Student: What surface does this minibinder cover on its target, PTS glucose transporter subunit IIA from Actinomycetes?

The target sequence is: MKSREARLTTDIVAPLAGTVVALADVPDPVFADAVVGPGLAIEPDPPDETLGAVRVVVVAPCPGRMISVYPHAVVISMDADRAVLVHLGVDTEDLATACFDVAVVEGQEVVAGQPLLAWSPECVRQAGRSAICPVVALQAEDDDLVPVVEPGDRVTEGQRLLAWR

The starting binder is: SLEERIERLRKLVERIYERYPDEVIEGVERFVGERTGKEDLLEYVDEIETDEELERLAELILKGIFEGFMEYYEERRRR

Backbone model:
């Protein structure tokens, strides 16, 4: 009977490498005040001088179904009441074709770590925008999220960030 | 069980109404209403009788949260 096991603790992993930032420190009150939900953010690594504005692959932070796909933001539904938002940079919607290349479509099933898109954080920074990436558990209860990392920690793609109970 | 999943979805909807700004709530209701003809989310949750109905409504609500949030975010950025 699969319905009795429908909601298991699931890890949310880092969709890209960088430095963990408290969600409260994201430079936009909609994220900082947790209007959308609790979570954390990742500041992508600065560009490597030898590689320049290299595109960074963003991977799925959790298994599920892609329920919203935009160049700068994706939402993955894990089950009936849990979804994870990954938002790439702040105020980045109008940079969609310049800085981002989407590799998935709405309705697609994904596993954690699966490539979703590529983007240039430096492209966003050069446009005068923050490249910080909120990773938000949509309307999670605060005590349902168990952090595995702390602000200031460096993470690599696919590294555990949070456990969603 | 289906009943447990419905109850979790009902709690999500209750949190939306309790915690979200009115503008985001209106966005969620508009998004769901355009696709279903029903804008009262709690009433629609109470009408669920099958796994398919649950999954459909849950996906619409979760997507509607994001869409309502994006409208709210863009309006704030415009000043």
């Amino acid at each position: 009977m699969k319905s009795r096991e429908a909601r298991l603790t699931t890890d949310i992993v880092a969709p890209l490498a960088g430095t963990v930032v408290a969600l409260a420190d994201v430079p936009d009150p909609v994220f900082a005040d947790a209007v959308v939900g609790p979570g954390l953010a990742i500041e992508p690594d600065p560009p490597d001088e030898t590689l320049g504005a290299v595109r960074v692959v963003v991977v799925a932070p959790c298994p599920g179904r892609m329920i919203s796909v935009y160049p700068h933001a994706v939402v993955i539904s894990m089950d009936a009441d849990r979804a994870v938002l990954v938002h790439l940079g702040v105020d980045t919607e109008d940079l969609a074709t310049a800085c981002f290349d989407v590799a998935v479509v709405e309705g697609q099933e994904v596993v954690a770590g699966q490539p979703l898109l590529a983007w240039s954080p430096e492209c966003v920074r050069q446009a005068g925008r923050s490249a910080i990436c909120p990773v938000v558990a949509l309307q999670a209860e605060d005590d349902d999220l168990v952090p595995v990392v702390e602000p200031g920690d460096r993470v690599t793609e696919g590294q555990r960030l949070l456990a969603w109970r | 069980s289906l009943e447990e999943r419905i109850e979790r979805l009902r709690k999500l909807v209750e949190r939306i109404y309790e915690r979200y700004p009115d503008e985001v709530i209106e966005g969620v209701e508009r998004f769901v209403g355009e696709r279903t003809g029903k804008e009262d989310l709690l009433e629609y949750v109470d009408e669920i009788e099958t796994d398919e109905e649950l999954e459909r409504l849950a996906e619409l609500i979760l997507k509607g949260i994001f869409e309502g949030f994006m409208e709210y975010y863009e309006e704030r950025r415009r000043r």

Tutor: It covers a largely hydrophobic patch of strands, loops and a short helix, bordered by mostly acidic side chains. The binder's fourth helix lies across it, with the first helix and the following loop alongside. All structures and binding outcomes here are computed, not measured. Each round compares a substitution with the incumbent, the best design so far.

Student: What does Y to W at position 73 do? This fourth-helix tyrosine touches target D28, V30 and F31 and hydrogen-bonds to the backbone of D91.

Tutor: It is predicted to stabilize the complex greatly, and the variant becomes the incumbent. Tryptophan hydrogen-bonds to target D28, keeps V30 and F31, and reaches V36 and H87. Its larger ring probably covers this hydrophobic area more fully.

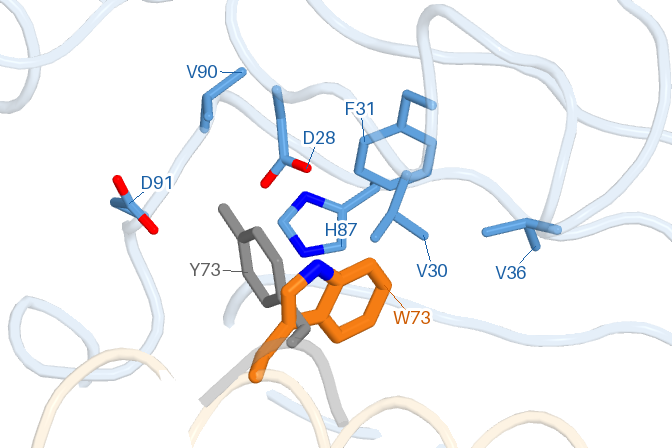
Y to W at position 73, with the old side chain gray, the new one orange, and target residues including D28, V30, F31, V36 and H87 blue. Only one of the repeated predictions is pictured each time, with dashes for its possible hydrogen bonds; only those that persist from model to model count as bonds in the text.

Student: And A to G at position 58, where alanine rests against target A80?

Tutor: Predicted binding is improved, so glycine is carried forward. It only grazes A80, while binder L12 gains contact with target Q139 and binder Y20 loses its hydrogen bond there. These shifts don't readily explain the gain.

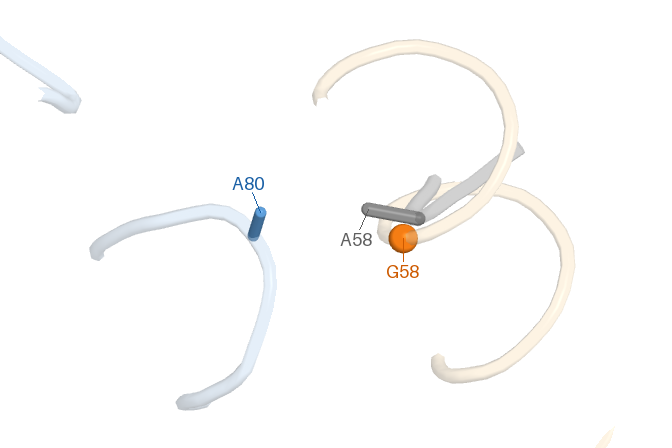
A to G at position 58, beside target A80.

Student: Binder R5, in the first helix, has no lasting target contact. What about R to N at position 5?

Tutor: Predicted binding is unchanged, and the incumbent stays. Asparagine brushes target S3 and R4, and binder R8 loses its salt bridge to target D81. The position seems peripheral.

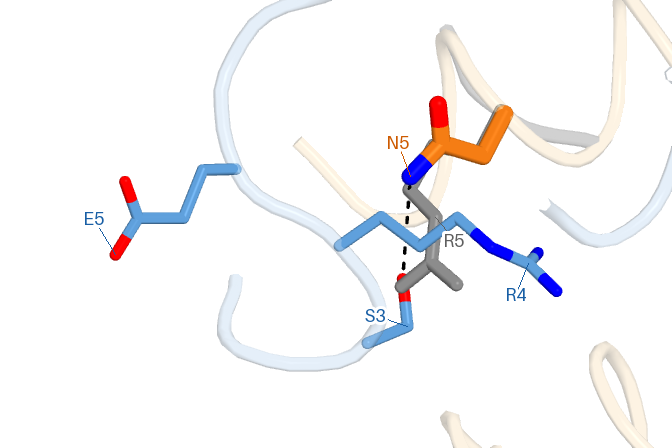
R to N at position 5, near target S3, R4 and E5.

Student: What about R to K at position 77, where arginine forms a salt bridge with target E93?

Tutor: The prediction is about level, so arginine remains. Lysine pairs with target D91 instead, suggesting that either positive side chain suits this acidic edge.

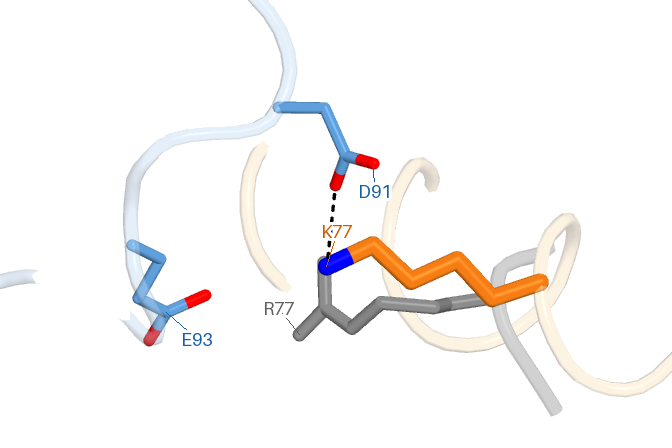
R to K at position 77, with target D91 and E93.

Student: Binder E67 hydrogen-bonds to target Y70. What follows from E to A at position 67?

Tutor: Predicted stability stays much the same, and glutamate is retained. Alanine has no persistent partner, so that hydrogen bond probably adds little overall.

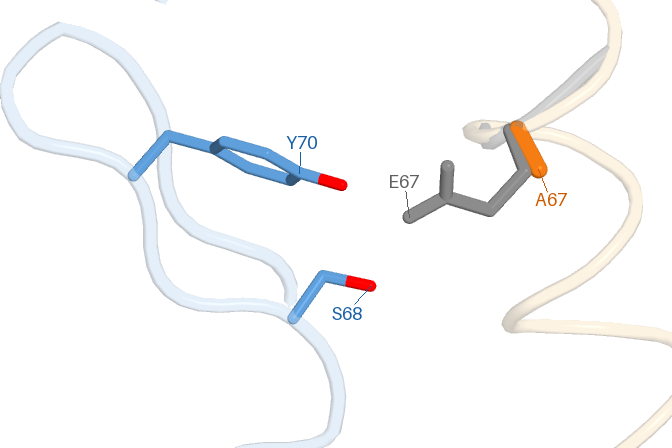
E to A at position 67, with target S68 and Y70.

Student: How does M to H at position 70 fare? Methionine lies against target Y70, H72 and E93.

Tutor: It leaves predicted binding unchanged and isn't adopted. Histidine keeps only target Y70, which suggests the other contacts are dispensable.

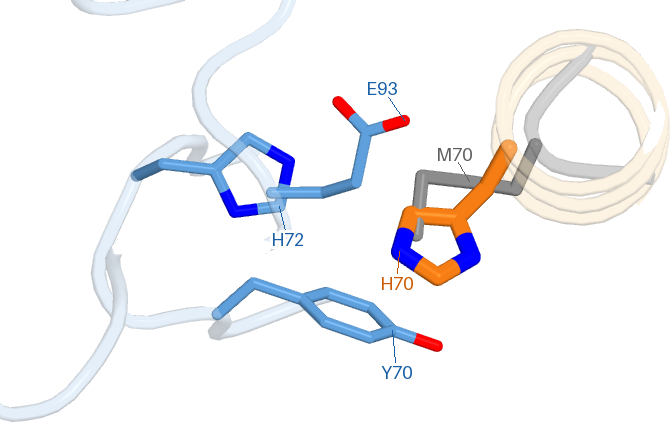
M to H at position 70, with target Y70, H72 and E93.

Student: And K to R at position 63? Lysine touches target I67 and forms a salt bridge with E106.

Tutor: The modelled complex is about as stable, so lysine stays. Arginine preserves both interactions and hydrogen-bonds to the I67 backbone, apparently doing much the same job.

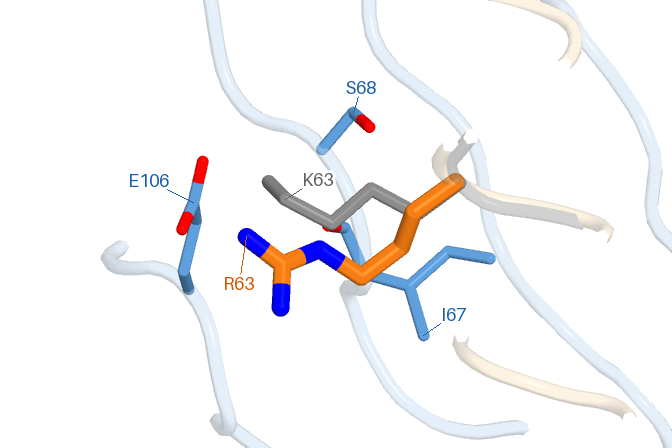
K to R at position 63, with target I67, S68 and E106.

Student: Binder F69 sits against target V30, V35 and V36. What happens with F to V at position 69?

Tutor: That is predicted to destabilize the complex, and phenylalanine is kept. Valine reaches only V36. Binder P21 also loses target V35, and binder M70 loses target Y70 and H72. Valine is probably too short to span this hydrophobic cluster, and its branched shape is less suited to a helix.

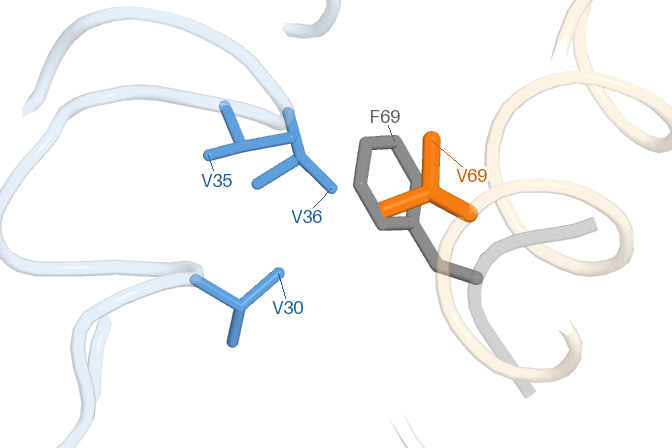
F to V at position 69, with target V30, V35 and V36.

Student: In the binder's loop, Y20 contacts target V35 and Q139. What about Y to L at position 20?

Tutor: Predicted binding is improved, making this the incumbent. Leucine keeps only Q139, but binder F66 gains target S68 and binder W73 gains target V36, while binder L12 loses Q139. A smaller loop residue may let the fourth helix settle better.

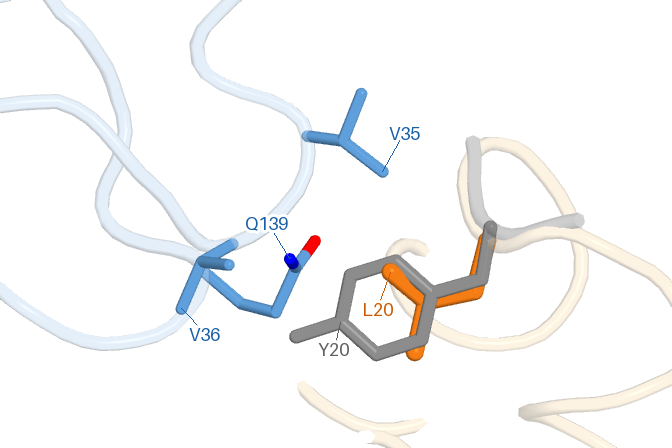
Y to L at position 20, with target V35, V36 and Q139.

Student: Next door, proline leans on target V35. What does P to V at position 21 do?

Tutor: Predicted binding holds steady, and proline stays. Valine makes no consistent target contact, so touching V35 from here appears optional.

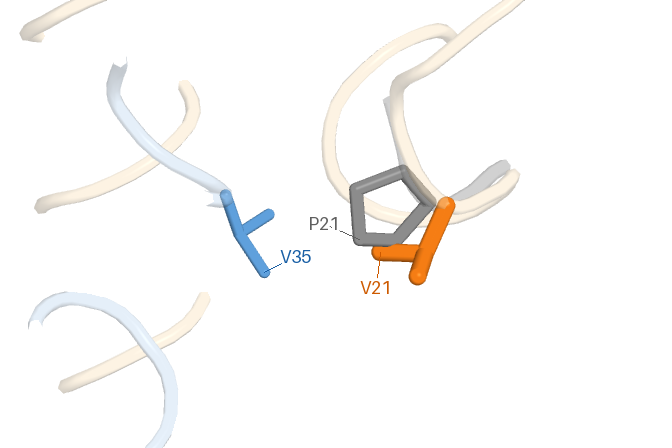
P to V at position 21, near target V35.

Student: And G to A at position 33, in the second helix, where glycine has no regular target partner?

Tutor: The substitution is predicted to be neutral and isn't kept. Alanine also lacks a partner, presumably because the site lies away from the interface.

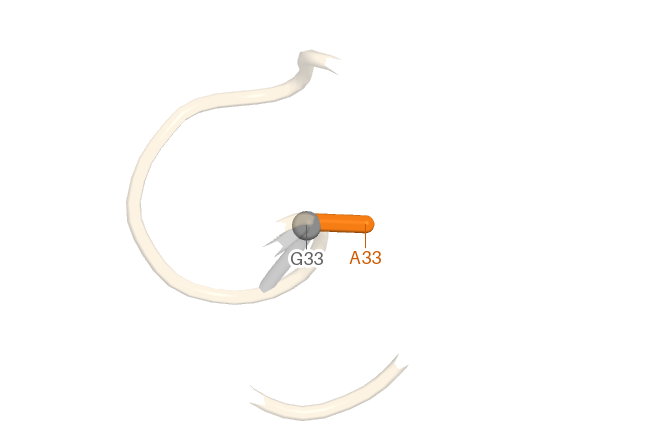
G to A at position 33, with no target residue close enough to draw.

Student: Binder F66 covers target S68, Y70, A73, V75 and L85. How does F to L at position 66 turn out?

Tutor: Predicted binding is unchanged, so phenylalanine remains. Leucine touches just Y70 and V75, while binder L20 gains target V35 and binder I65 gains target L138. A smaller hydrophobic group may suffice on these strands, perhaps helped by those adjustments.

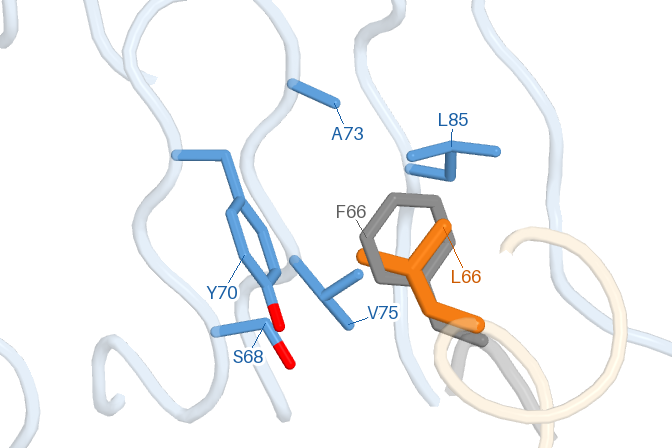
F to L at position 66, with target S68, Y70, A73, V75 and L85.

Student: What about K to I at position 63? In this incumbent, lysine touches target I67, hydrogen-bonds to its backbone and pairs with E106.

Tutor: There is no appreciable change in predicted binding, and the incumbent stands. Isoleucine retains only the packing against I67, suggesting that the polar interactions bring little net benefit.

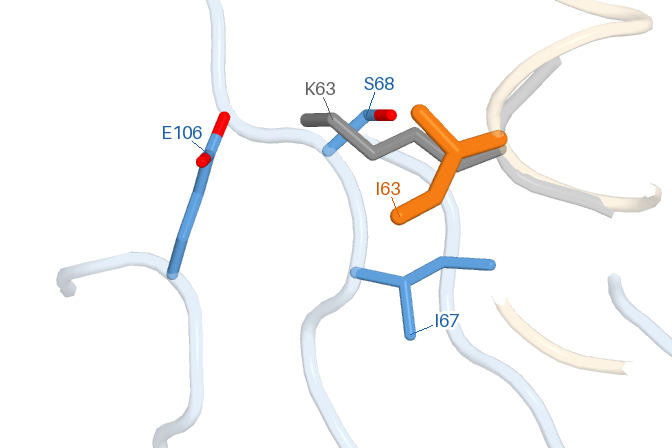
K to I at position 63, with target I67, S68 and E106.

Student: And L to E at position 62, where leucine lies along target D81, R82 and A83?

Tutor: Computed stability is similar, and leucine is retained. Glutamate keeps A83 and hydrogen-bonds to target S77 and the backbones of D81 and R82. Those bonds may offset the cost of placing a negative charge near target D79.

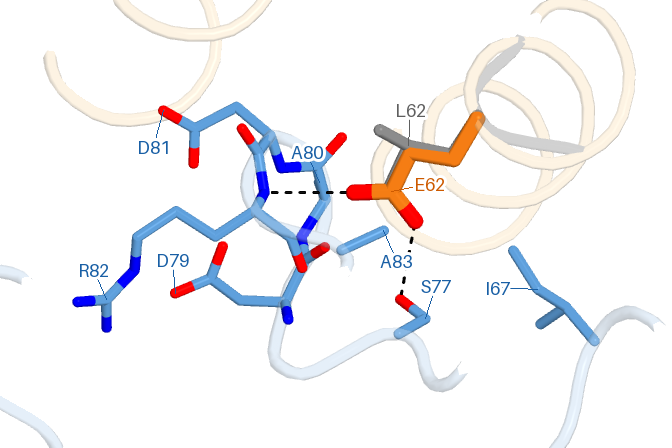
L to E at position 62, with target residues including S77, D79, D81, R82 and A83.

Student: Binder R19 only skims target Q139 and A140. What comes of R to N at position 19?

Tutor: Predicted binding is about the same, so arginine stays. Asparagine hydrogen-bonds to Q139, which may merely replace a bond to water.

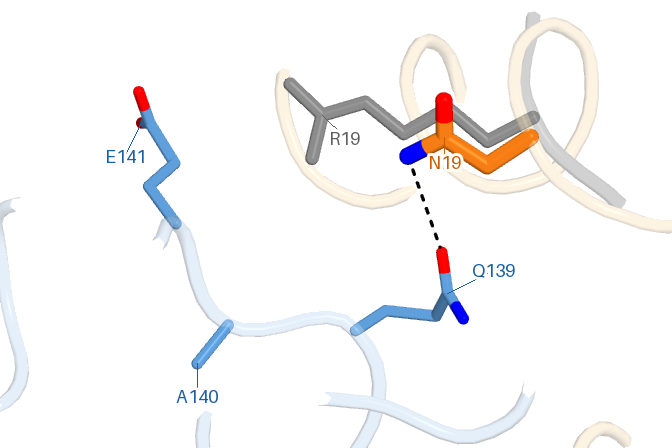
R to N at position 19, with target Q139, A140 and E141.

Student: How about R to K at position 8? Arginine rests on target D81 and forms a salt bridge with it.

Tutor: The round leaves both predicted binding and the incumbent unchanged. Lysine touches D81 without the salt bridge and lies against the positively charged target R7. Exact charge pairing seems unimportant here.

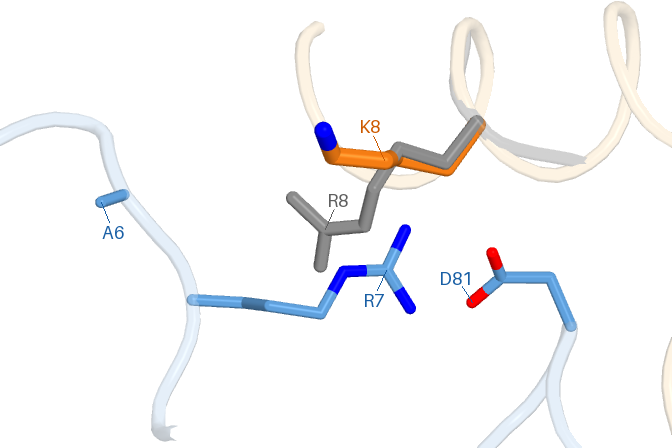
R to K at position 8, with target A6, R7 and D81.

Student: What does W to Y at position 73 do in this incumbent? Tryptophan hydrogen-bonds to target D28 and contacts V30, F31, V36 and H87.

Tutor: Predicted binding is reduced, so tryptophan stays. Tyrosine keeps the D28 bond but loses the packing, and binder M70 loses target Y70 and H72. Since the hydrogen bond survives, tryptophan's advantage probably lies in its broader ring.

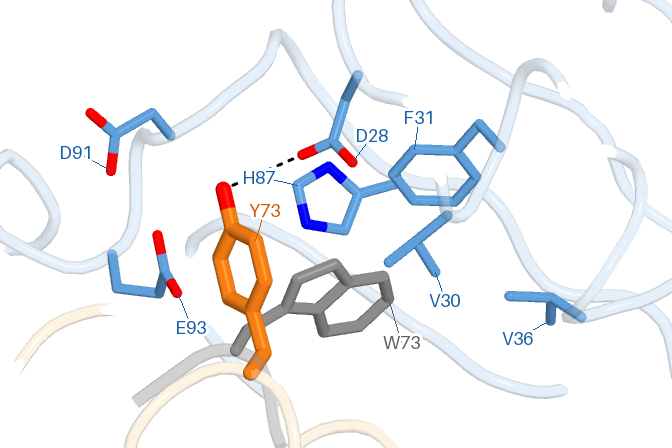
W to Y at position 73, with target residues including D28, V30, F31, V36 and H87.

Student: And G to S at position 58, where glycine hardly reaches target A80?

Tutor: Predicted binding is unchanged, and glycine is kept. Serine rests against A80 as alanine does, so simple crowding is an unlikely explanation for alanine's poorer showing.

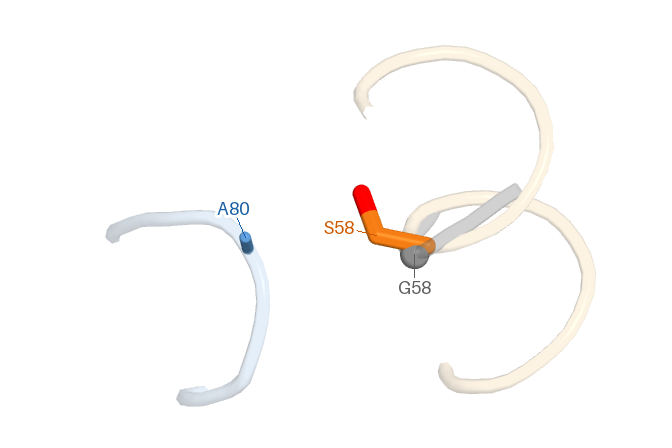
G to S at position 58, beside target A80.

Student: Which design comes out best overall?

Tutor: The one combining Y to W at position 73, A to G at position 58 and Y to L at position 20. Its predicted binding is greatly improved over the start, and its interface is modelled with confidence.

Its sequence is: SLEERIERLRKLVERIYERLPDEVIEGVERFVGERTGKEDLLEYVDEIETDEELERLGELILKGIFEGFMEYWEERRRR

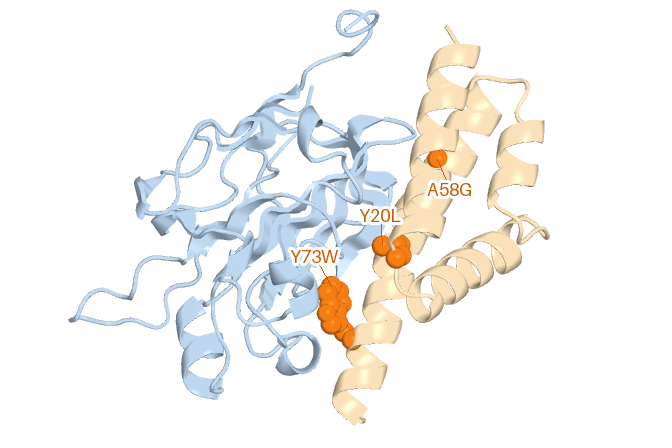
The whole final complex, with the target pale blue, the binder pale orange and the side chains that differ from the start as orange spheres.

Student: So what does this target want from a binder?

Tutor: The predictions favor large aromatic side chains on the fourth helix, facing the hydrophobic patch around target V30 and V36: tryptophan at binder position 73 and phenylalanine at 69. They also favor leucine over tyrosine at loop position 20, and glycine at 58, where serine does about as well.

Binder position 66 covers the target's strands and accepts either phenylalanine or leucine. Positions 62, 63, 67 and 70 tolerate the different chemistries tried, and arginine or lysine serves at 8 and 77, although each was varied alone. The choices to avoid, according to the predictions, are tyrosine at 73 or 20, valine at 69 and alanine at 58.